The starting design was a 63-residue helical minibinder aimed at an SGNH hydrolase-type esterase domain-containing protein from Microvirga.

Target sequence: MTAQPNPFAPHWLIRDITVATHRTLVGPGGLLFLGDSLVEGFYWSNLGGLPVLNAGYFGIWTEELEPKVARLLKSAQPSLGVLLVGTNDAKKSNSEESVDATAEHFERVVGHFEDAGVPFIAMTPPPIEPAKRLSNFYSADFMASVSRRITQIVDGRAAAILDLQKDFADSDGAARTGITTDGIHLSAEAYRLLHDMLETTIAALTARRGDERGQSARR

Starting binder sequence: MISEEAMLRYIVYKLQKLYKQFGGNKEFKEKLEEMKEEFSEEELERMKEIARKKGFDDLVELF

Backbone model:
């Protein structure tokens, strides 16, 4: 299968250099945040007391992110991963991508976390906000299907699951008004919500790990 | 669609910005060498030409 020309490849090469360089500032044991533009645009450099290495790649889809995950887990040696990918797999222009193909690539990404022994928080793609500039370039049905597959794949394997497809939706399943700037990319308000959700989730994971170690020590 | 020429110019410009911040950083230099493996000799020479024309003299030395 020949590789498809990709208008984001120059940016991804630059991001590879940027992330590798930022790694020298973050050091091992931090939080590795992997994904697409939704990750690249994330504002905070600390989550739950962990320095954040932002490994977001604007425009990337699961197949292309997968090998970067393996390399970054090895080089960054994080104590916790956060994974948000799948939005760009749902682009209508990506007519050759199927939900099954996305799921296969996502399965391999999860395998990389397991092989590295790195716990991770998995997230589903947020819903599309209707009637905005980019809303019609993405398939809501595909995105919902991918989100279900992500949830199925990570059940019992991820340290936590944040179902943004559900949690950022209104009663119709579309993104609530104001969640995005352009139908796809998160608003400042949505990023504050995501930050608070991640802080809460990380705090719960830290408390759970402390309880497990305390129980073992008493025995 | 981005042309090959526009792609190479984008890369050179972005590398110059990173060089200004991280030119002395060992990891930057090592990763740049790995990136160069993604390009043909013709593409690398073209990027070197672009950098030279823009006056990015220190960056030229890394190609």
């Amino acid at each position: 299968m020949t590789a498809q020309p990709n208008p984001f490849a120059p940016h991804w090469l630059i991001r590879d250099i940027t992330v590798a360089t930022h790694r020298t500032l973050v050091g091992p044991g931090g939080l590795l945040f992997l994904g697409d533009s939704l990750v690249e645009g994330f504002y905070w450099s600390n989550l739950g007391g962990l320095p954040v290495l932002n490994a977001g790649y604007f425009g990337i889809w699961t197949e292309e992110l997968e090998p970067k995950v393996a390399r970054l887990l090895k080089s960054a040696q994080p104590s916790l991963g956060v994974l948000l990918v799948g939005t760009n797999d749902a682009k209508k222009s990506n007519s050759e991508e199927s939900v099954d193909a996305t799921a296969e690539h996502f399965e391999r990404v999860v395998g990389h976390f397991e092989d590295a022994g790195v716990p991770f928080i998995a997230m589903t793609p947020p819903p599309i906000e209707p009637a905005k500039r980019l809303s019609n370039f993405y398939s809501a049905d595909f995105m919902a299907s991918v989100s279900r597959r992500i949830t199925q794949i990570v059940d019992g394997r991820a340290a936590a699951i944040l179902d943004l497809q559900k949690d950022f939706a209104d009663s119709d399943g579309a993104a609530r008004t104001g969640i995005t700037t352009d139908g796809i990319h998160l608003s400042a308000e949505a990023y504050r919500l995501l930050h608070d959700m991640l802080e809460t989730t990380i705090a719960a994971l830290t408390a759970r790990r402390g309880d497990e170690r305390g129980q073992s020590a008493r025995r | 669609m981005i042309s090959e020429e526009a792609m190479l110019r984008y890369i050179v410009y972005k590398l110059q910005k990173l060089y200004k911040q991280f030119g002395g950083n060992k990891e930057f230099k090592e990763k740049l060498e790995e990136m160069k493996e993604e390009f043909s000799e013709e593409e690398l020479e073209r990027m070197k030409e672009i950098a030279r024309k823009k006056g990015f003299d220190d960056l030229v030395e890394l190609f």

The binder laid its first two helices against a helical stretch of the target. From helix 1, Met7, Tyr10 and Ile11 gathered around target Pro10, Lys14 and Leu15 covered target Ile14, and Phe22 reached target Thr21 and His22. Helix 2 brought Phe28, Lys31 and Met35 against target Ile17, while Glu27 formed a salt bridge with target Arg23.

Every structure here, and every gain, loss or tie, was computed rather than measured.

## Candidate 1: position 22

The mutation p.Phe22Tyr was predicted to be beneficial. The ring stayed against target Thr21 and His22 and gained a hydrogen bond to the histidine, while binder Asn25 also settled against Thr21. Tyrosine's hydroxyl probably suited these polar neighbours. This became the running best.

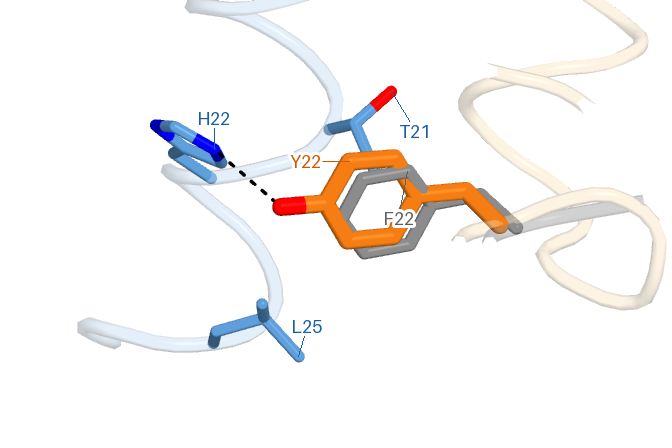
Binder p.Phe22Tyr beside target Thr21, His22 and Leu25, with the old side chain gray, the new one orange and target residues blue. These views use one predicted model apiece and draw its polar contacts as dashes; the description keeps to bonds found in a majority of the models.

## Candidate 2: position 32

For p.Leu32Phe, the predicted effect was neutral. The helix 2 leucine had only grazed target Ile17, and phenylalanine found no lasting contact, suggesting that this position contributed little directly. The running best stood.

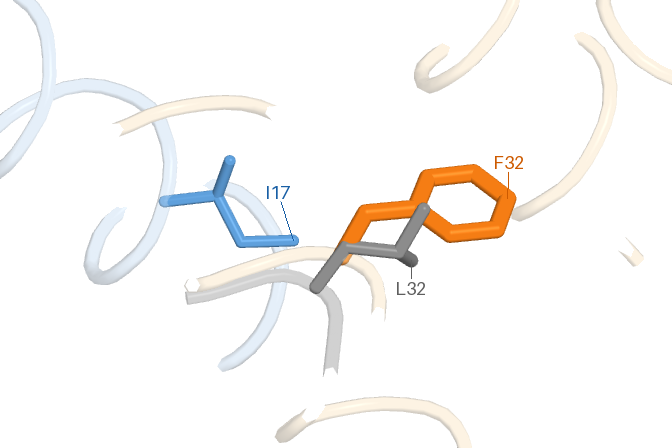
Binder p.Leu32Phe near target Ile17.

## Candidate 3: position 35

The predicted effect of p.Met35Phe was negative. Methionine had spanned target Leu13 and Ile17, whereas phenylalanine reached only Ile17. A flexible chain may fit this hydrophobic patch more comfortably than a rigid ring, and Met35 was retained.

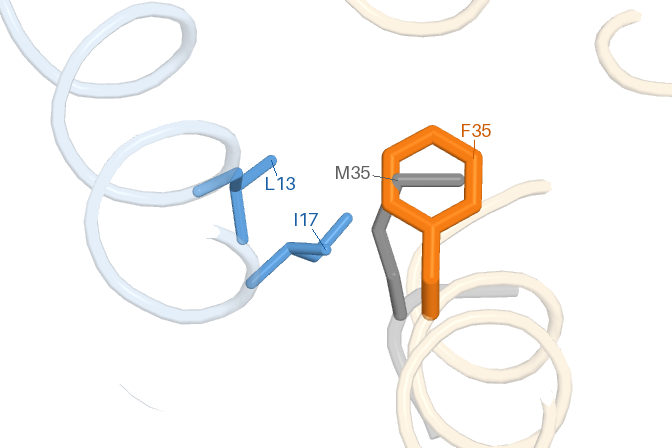
Binder p.Met35Phe with target Leu13 and Ile17.

## Candidate 4: positions 28, 31 and 39

Together, p.Phe28Ile/p.Lys31Arg/p.Phe39Leu were predicted to be strongly deleterious. The original residues had covered target Ile17, Ala20, Leu13 and Met1, but the variant could not be placed reliably. Shrinking both aromatic side chains may have removed too much hydrophobic surface, though no mutation could be singled out.

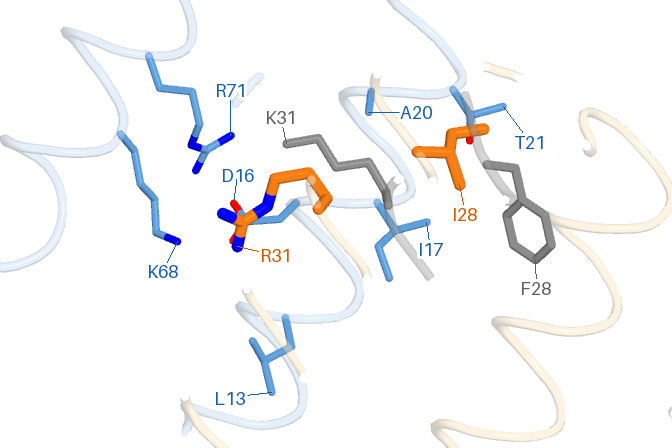
Binder p.Phe28Ile/p.Lys31Arg amid target residues including Leu13, Ile17 and Ala20.

## Candidate 5: positions 2, 14 and 31

With p.Ile2Val/p.Lys14Arg/p.Lys31Tyr, the predicted effect was sharply negative, and no trustworthy binding mode emerged. Binder Ile2 had been marginal, but Lys14 had lain against target Ile14, and Lys31 against target Ile17 and Ala20. Lysine's slender hydrocarbon stem can serve as packing surface, which bulkier replacements perhaps failed to reproduce.

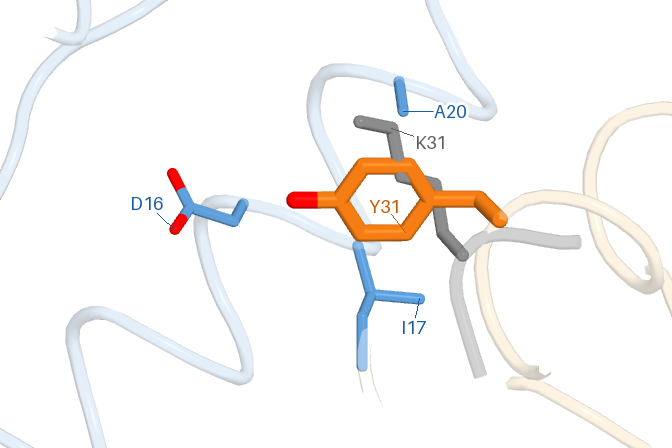
Binder p.Lys31Tyr beside target Asp16, Ile17 and Ala20.

## Candidate 6: positions 14, 35 and 38

The combination p.Lys14Gln/p.Met35Phe/p.Glu38Lys was predicted to be deleterious and was dropped. Binder Gln14 still met target Ile14, Phe35 now reached target Leu13, Ile14 and Ile17, and Lys38 rested on target Leu13. These contacts did not explain the decline, although Phe35 had also been unfavorable alone.

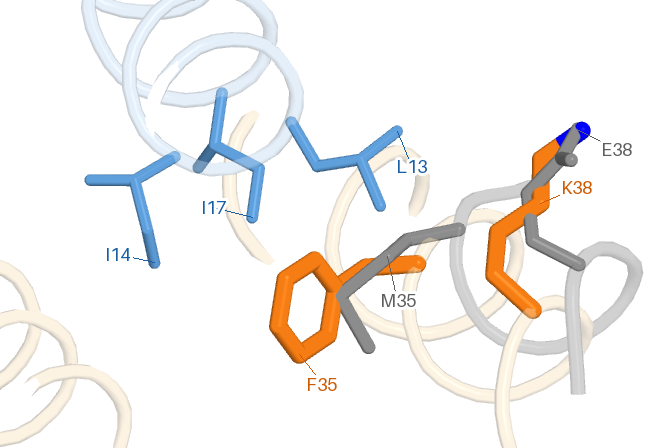
Binder p.Met35Phe/p.Glu38Lys with target Leu13, Ile14 and Ile17.

## Candidate 7: positions 11, 38 and 54

A positive effect was predicted for p.Ile11Leu/p.Glu38Lys/p.Lys54Glu. Binder Leu11 kept target Pro10 and added target Ile14. Lys38 lay against target Leu13, which glutamate had only brushed, while position 54 in helix 3 stayed clear of the target. Broader nonpolar contact plausibly helped, though the credit could not be divided. All three mutations entered the running best.

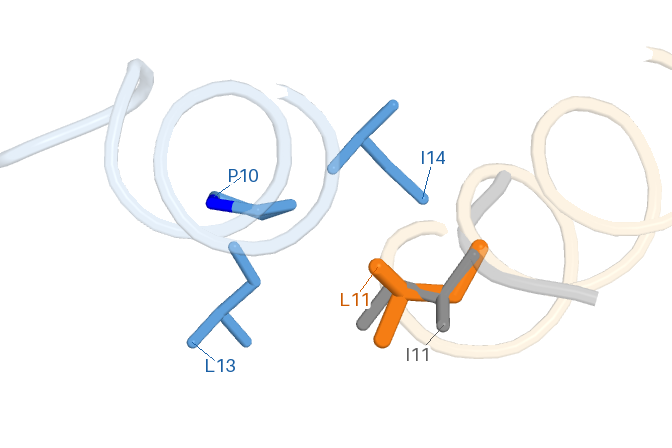
Binder p.Ile11Leu with target Pro10, Leu13 and Ile14.

## Candidate 8: positions 11, 15 and 28

The set p.Leu11Tyr/p.Leu15Phe/p.Phe28Trp was predicted to be highly deleterious. It enlarged side chains that had sat against target Pro10, Ile14 and Ile17, and the modelled arrangement became uncertain. The larger rings may have crowded the middle of the interface.

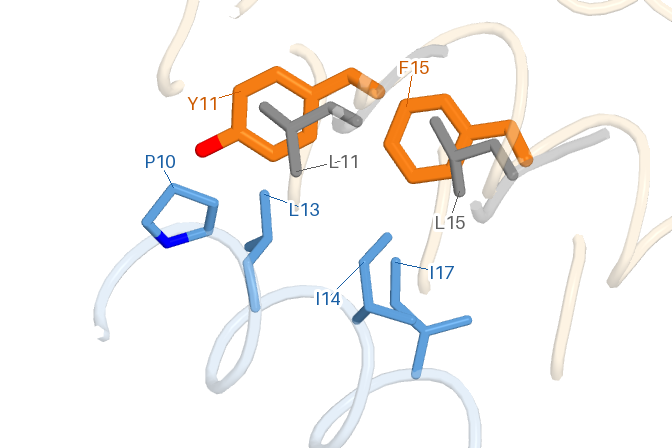
Binder p.Leu11Tyr/p.Leu15Phe near target Pro10, Leu13, Ile14 and Ile17.

## Candidate 9: position 27

On its own, p.Glu27Leu had a large negative predicted effect. Glutamate had lain along target Ala20 and Thr24 while pairing with target Arg23. Leucine kept only Thr24, suggesting that the salt bridge, the Ala20 contact or both mattered considerably.

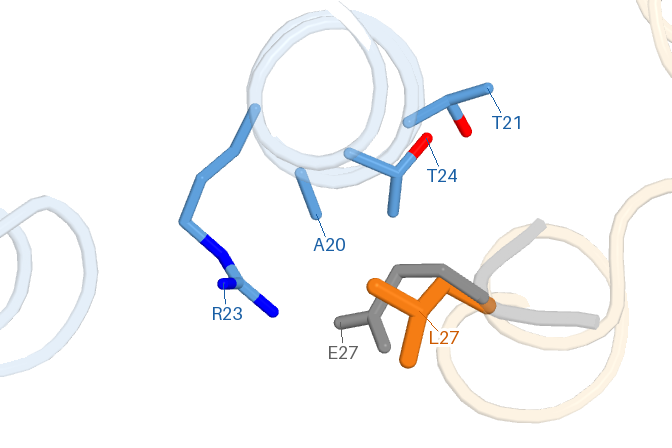
Binder p.Glu27Leu facing target Ala20, Thr21, Arg23 and Thr24.

## Candidate 10: positions 7, 27 and 32

The prediction for p.Met7Tyr/p.Glu27Asp/p.Leu32Ile was strongly negative. Binder Tyr7 preserved the contact with target Pro10, and Ile32 remained peripheral. Asp27 kept the salt bridge to target Arg23 but lost target Ala20, and binder Lys38 slipped off target Leu13. Charge alone may not suffice at position 27, though the accompanying mutations clouded that reading.

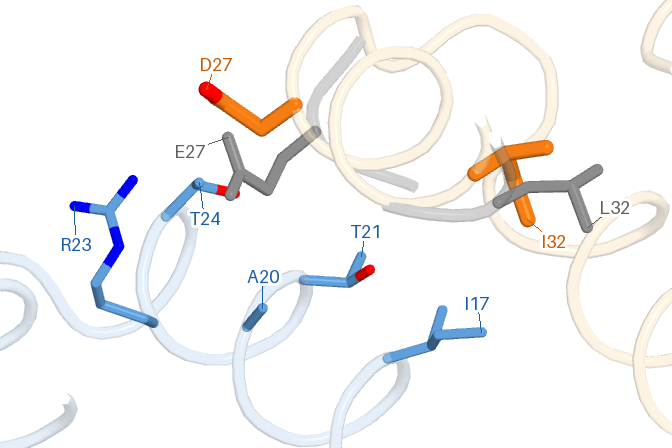
Binder p.Glu27Asp/p.Leu32Ile near target Ile17, Ala20, Arg23 and Thr24.

## Candidate 11: positions 14, 22 and 38

Combining p.Lys14Leu/p.Tyr22Thr/p.Lys38Trp was predicted to be very deleterious. The replaced residues had engaged target Ile14, Thr21, His22 and Leu13, and the new complex was too uncertain to interpret. Threonine has a hydroxyl but lacks tyrosine's reach and ring, one possible contributor.

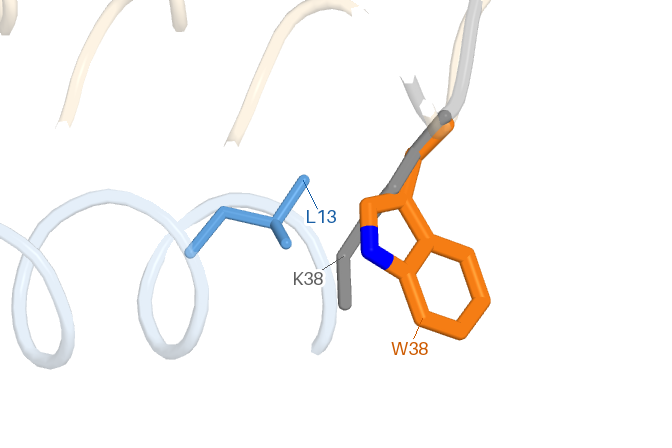
Binder p.Lys38Trp beside target Leu13, with the variant laid onto the earlier design's pose.

## Candidate 12: positions 2, 22 and 28

For p.Ile2Leu/p.Tyr22Trp/p.Phe28Arg, the predicted effect was heavily negative, with no dependable placement on the target. The binder gave up the tyrosine that had hydrogen-bonded to target His22 and took on a charge where Phe28 had met hydrophobic target Ile17. Either could have been costly.

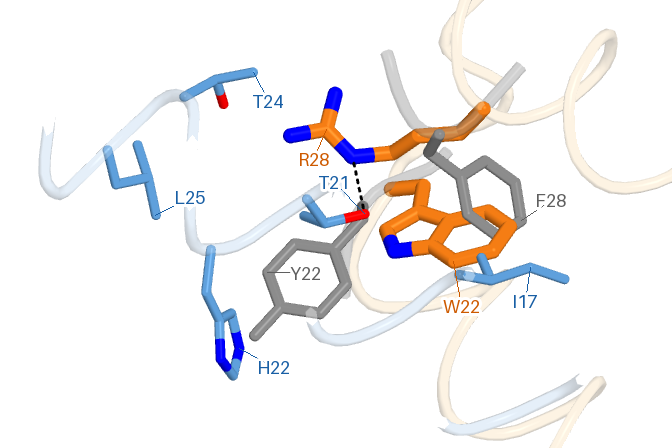
Binder p.Tyr22Trp/p.Phe28Arg near target Ile17, Thr21 and His22.

## Candidate 13: positions 1, 10 and 27

The mutations p.Met1Glu/p.Tyr10Phe/p.Glu27Asp were predicted to be severely deleterious. Binder Glu1 lost methionine's contact with target Pro5. Phe10 stayed against target Pro10 and His11 but, lacking a hydroxyl, lost the hydrogen bond to His11. Asp27 again paired with target Arg23 without reaching Ala20. The losses may have added up.

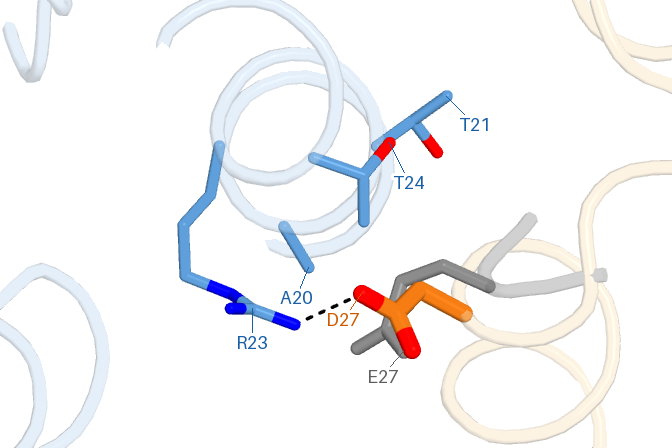
Binder p.Glu27Asp with target Ala20, Thr21, Arg23 and Thr24.

## Candidate 14: positions 1, 27 and 31

A large negative effect was predicted for p.Met1Tyr/p.Glu27Gly/p.Lys31Arg. Binder Tyr1 still met target Pro5, but Gly27 forfeited the salt bridge and only skimmed the target helix; glycine also tends to destabilize helices. Binder Arg31 added contact with target Asp16 yet sat near the like charge of target Arg71, a possible further cost.

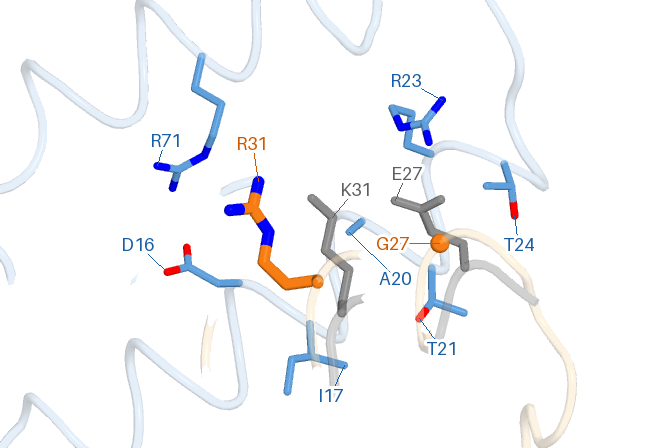
Binder p.Glu27Gly/p.Lys31Arg among target Asp16, Ile17, Ala20, Arg23, Thr24 and Arg71.

## Candidate 15: position 6

The mutation p.Ala6Gly was predicted to be neutral. Neither residue made sustained contact with the target from this spot in helix 1, which probably explained the indifference. The running best kept its alanine.

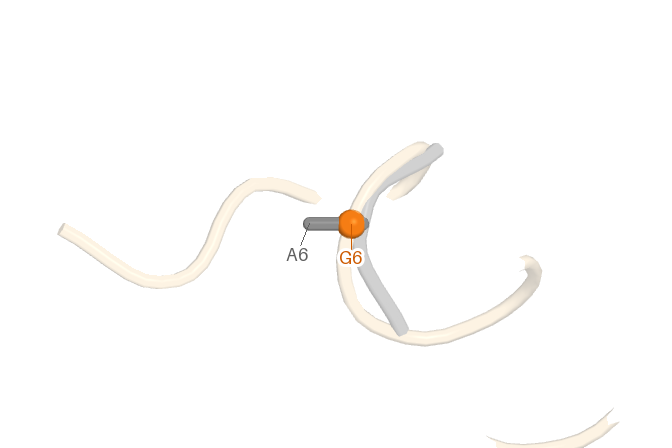
Binder p.Ala6Gly, with no target residue close enough to be drawn.

## Candidate 16: positions 2, 22 and 27

With p.Ile2Lys/p.Tyr22Leu/p.Glu27His, the predicted effect was steeply negative. Binder Lys2 lost a faint contact with target Pro7. Leu22 stayed against target Thr21 and His22 without the hydrogen bond, and His27 kept target Thr24 but neither Ala20 nor Arg23. Removing polar anchors at this end of the interface was the likely cost.

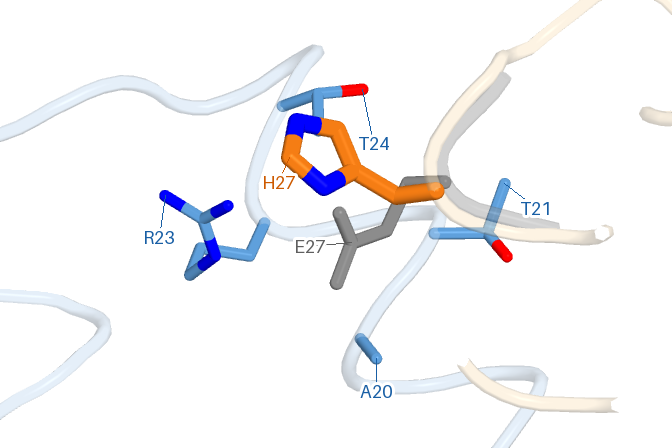
Binder p.Glu27His beside target Ala20, Thr21, Arg23 and Thr24.

## Candidate 17: positions 2, 11 and 32

The combination p.Ile2Trp/p.Leu11Met/p.Leu32Ile was predicted to be beneficial. In the binder's opening loop, Trp2 lay against target Pro7 and Pro10 and hydrogen-bonded to the Pro7 backbone. Met11 added target Leu13 to Pro10 and Ile14, while Ile32 stayed marginal. Elsewhere, binder Lys38 gained a backbone hydrogen bond with target Met1, and binder Met35 lost target Leu13.

Aromatic rings stack well against prolines, and methionine can bend between hydrophobic neighbours, so both may have helped, though neither was tested alone. This became the running best.

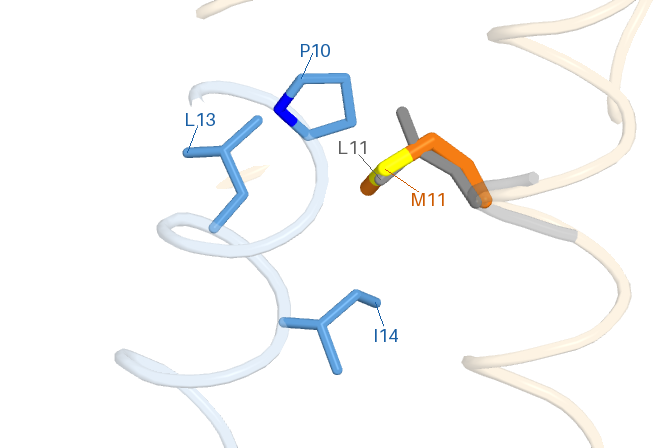
Binder p.Leu11Met with target Pro10, Leu13 and Ile14.

## What the predictions favor

Candidate 17 was the overall best, carrying p.Ile2Trp/p.Leu11Met/p.Phe22Tyr/p.Leu32Ile/p.Glu38Lys/p.Lys54Glu. It was predicted to be far better than the start, with a confidently modelled interface.

Final binder sequence: MWSEEAMLRYMVYKLQKLYKQYGGNKEFKEKIEEMKEKFSEEELERMKEIARKEGFDDLVELF

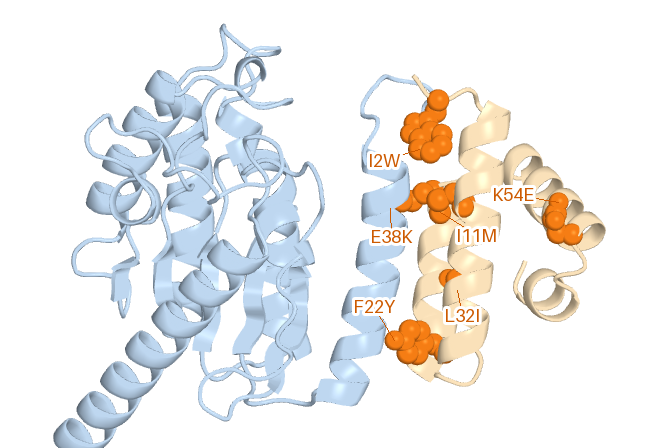
The whole final complex, with the target pale blue, the binder pale orange and side chains that differ from the start as orange spheres.

The predictions favored a close nonpolar fit along target Pro10, Leu13, Ile14 and Ile17. The binder supplied it through aliphatic chains at positions 7, 11, 15, 18 and 35, phenylalanines at 28 and 39, and lysines at 14, 31 and 38, with Trp2 extending coverage to target Pro7.

Polar anchors flanked this strip: binder Tyr10 to target His11, Tyr22 to target His22, and Glu27 to target Arg23. The clearest evidence, from single mutations, favored tyrosine at 22, methionine over phenylalanine at 35, and glutamate at 27, where its length probably mattered alongside its charge. Positions 6 and 32 tolerated the single changes tried.

The predictions argued against replacing Glu27 or removing the tyrosine hydroxyls and, less certainly because those mutations came in groups, against replacing Phe28, Lys14 or Lys31 or crowding the central strip with larger rings.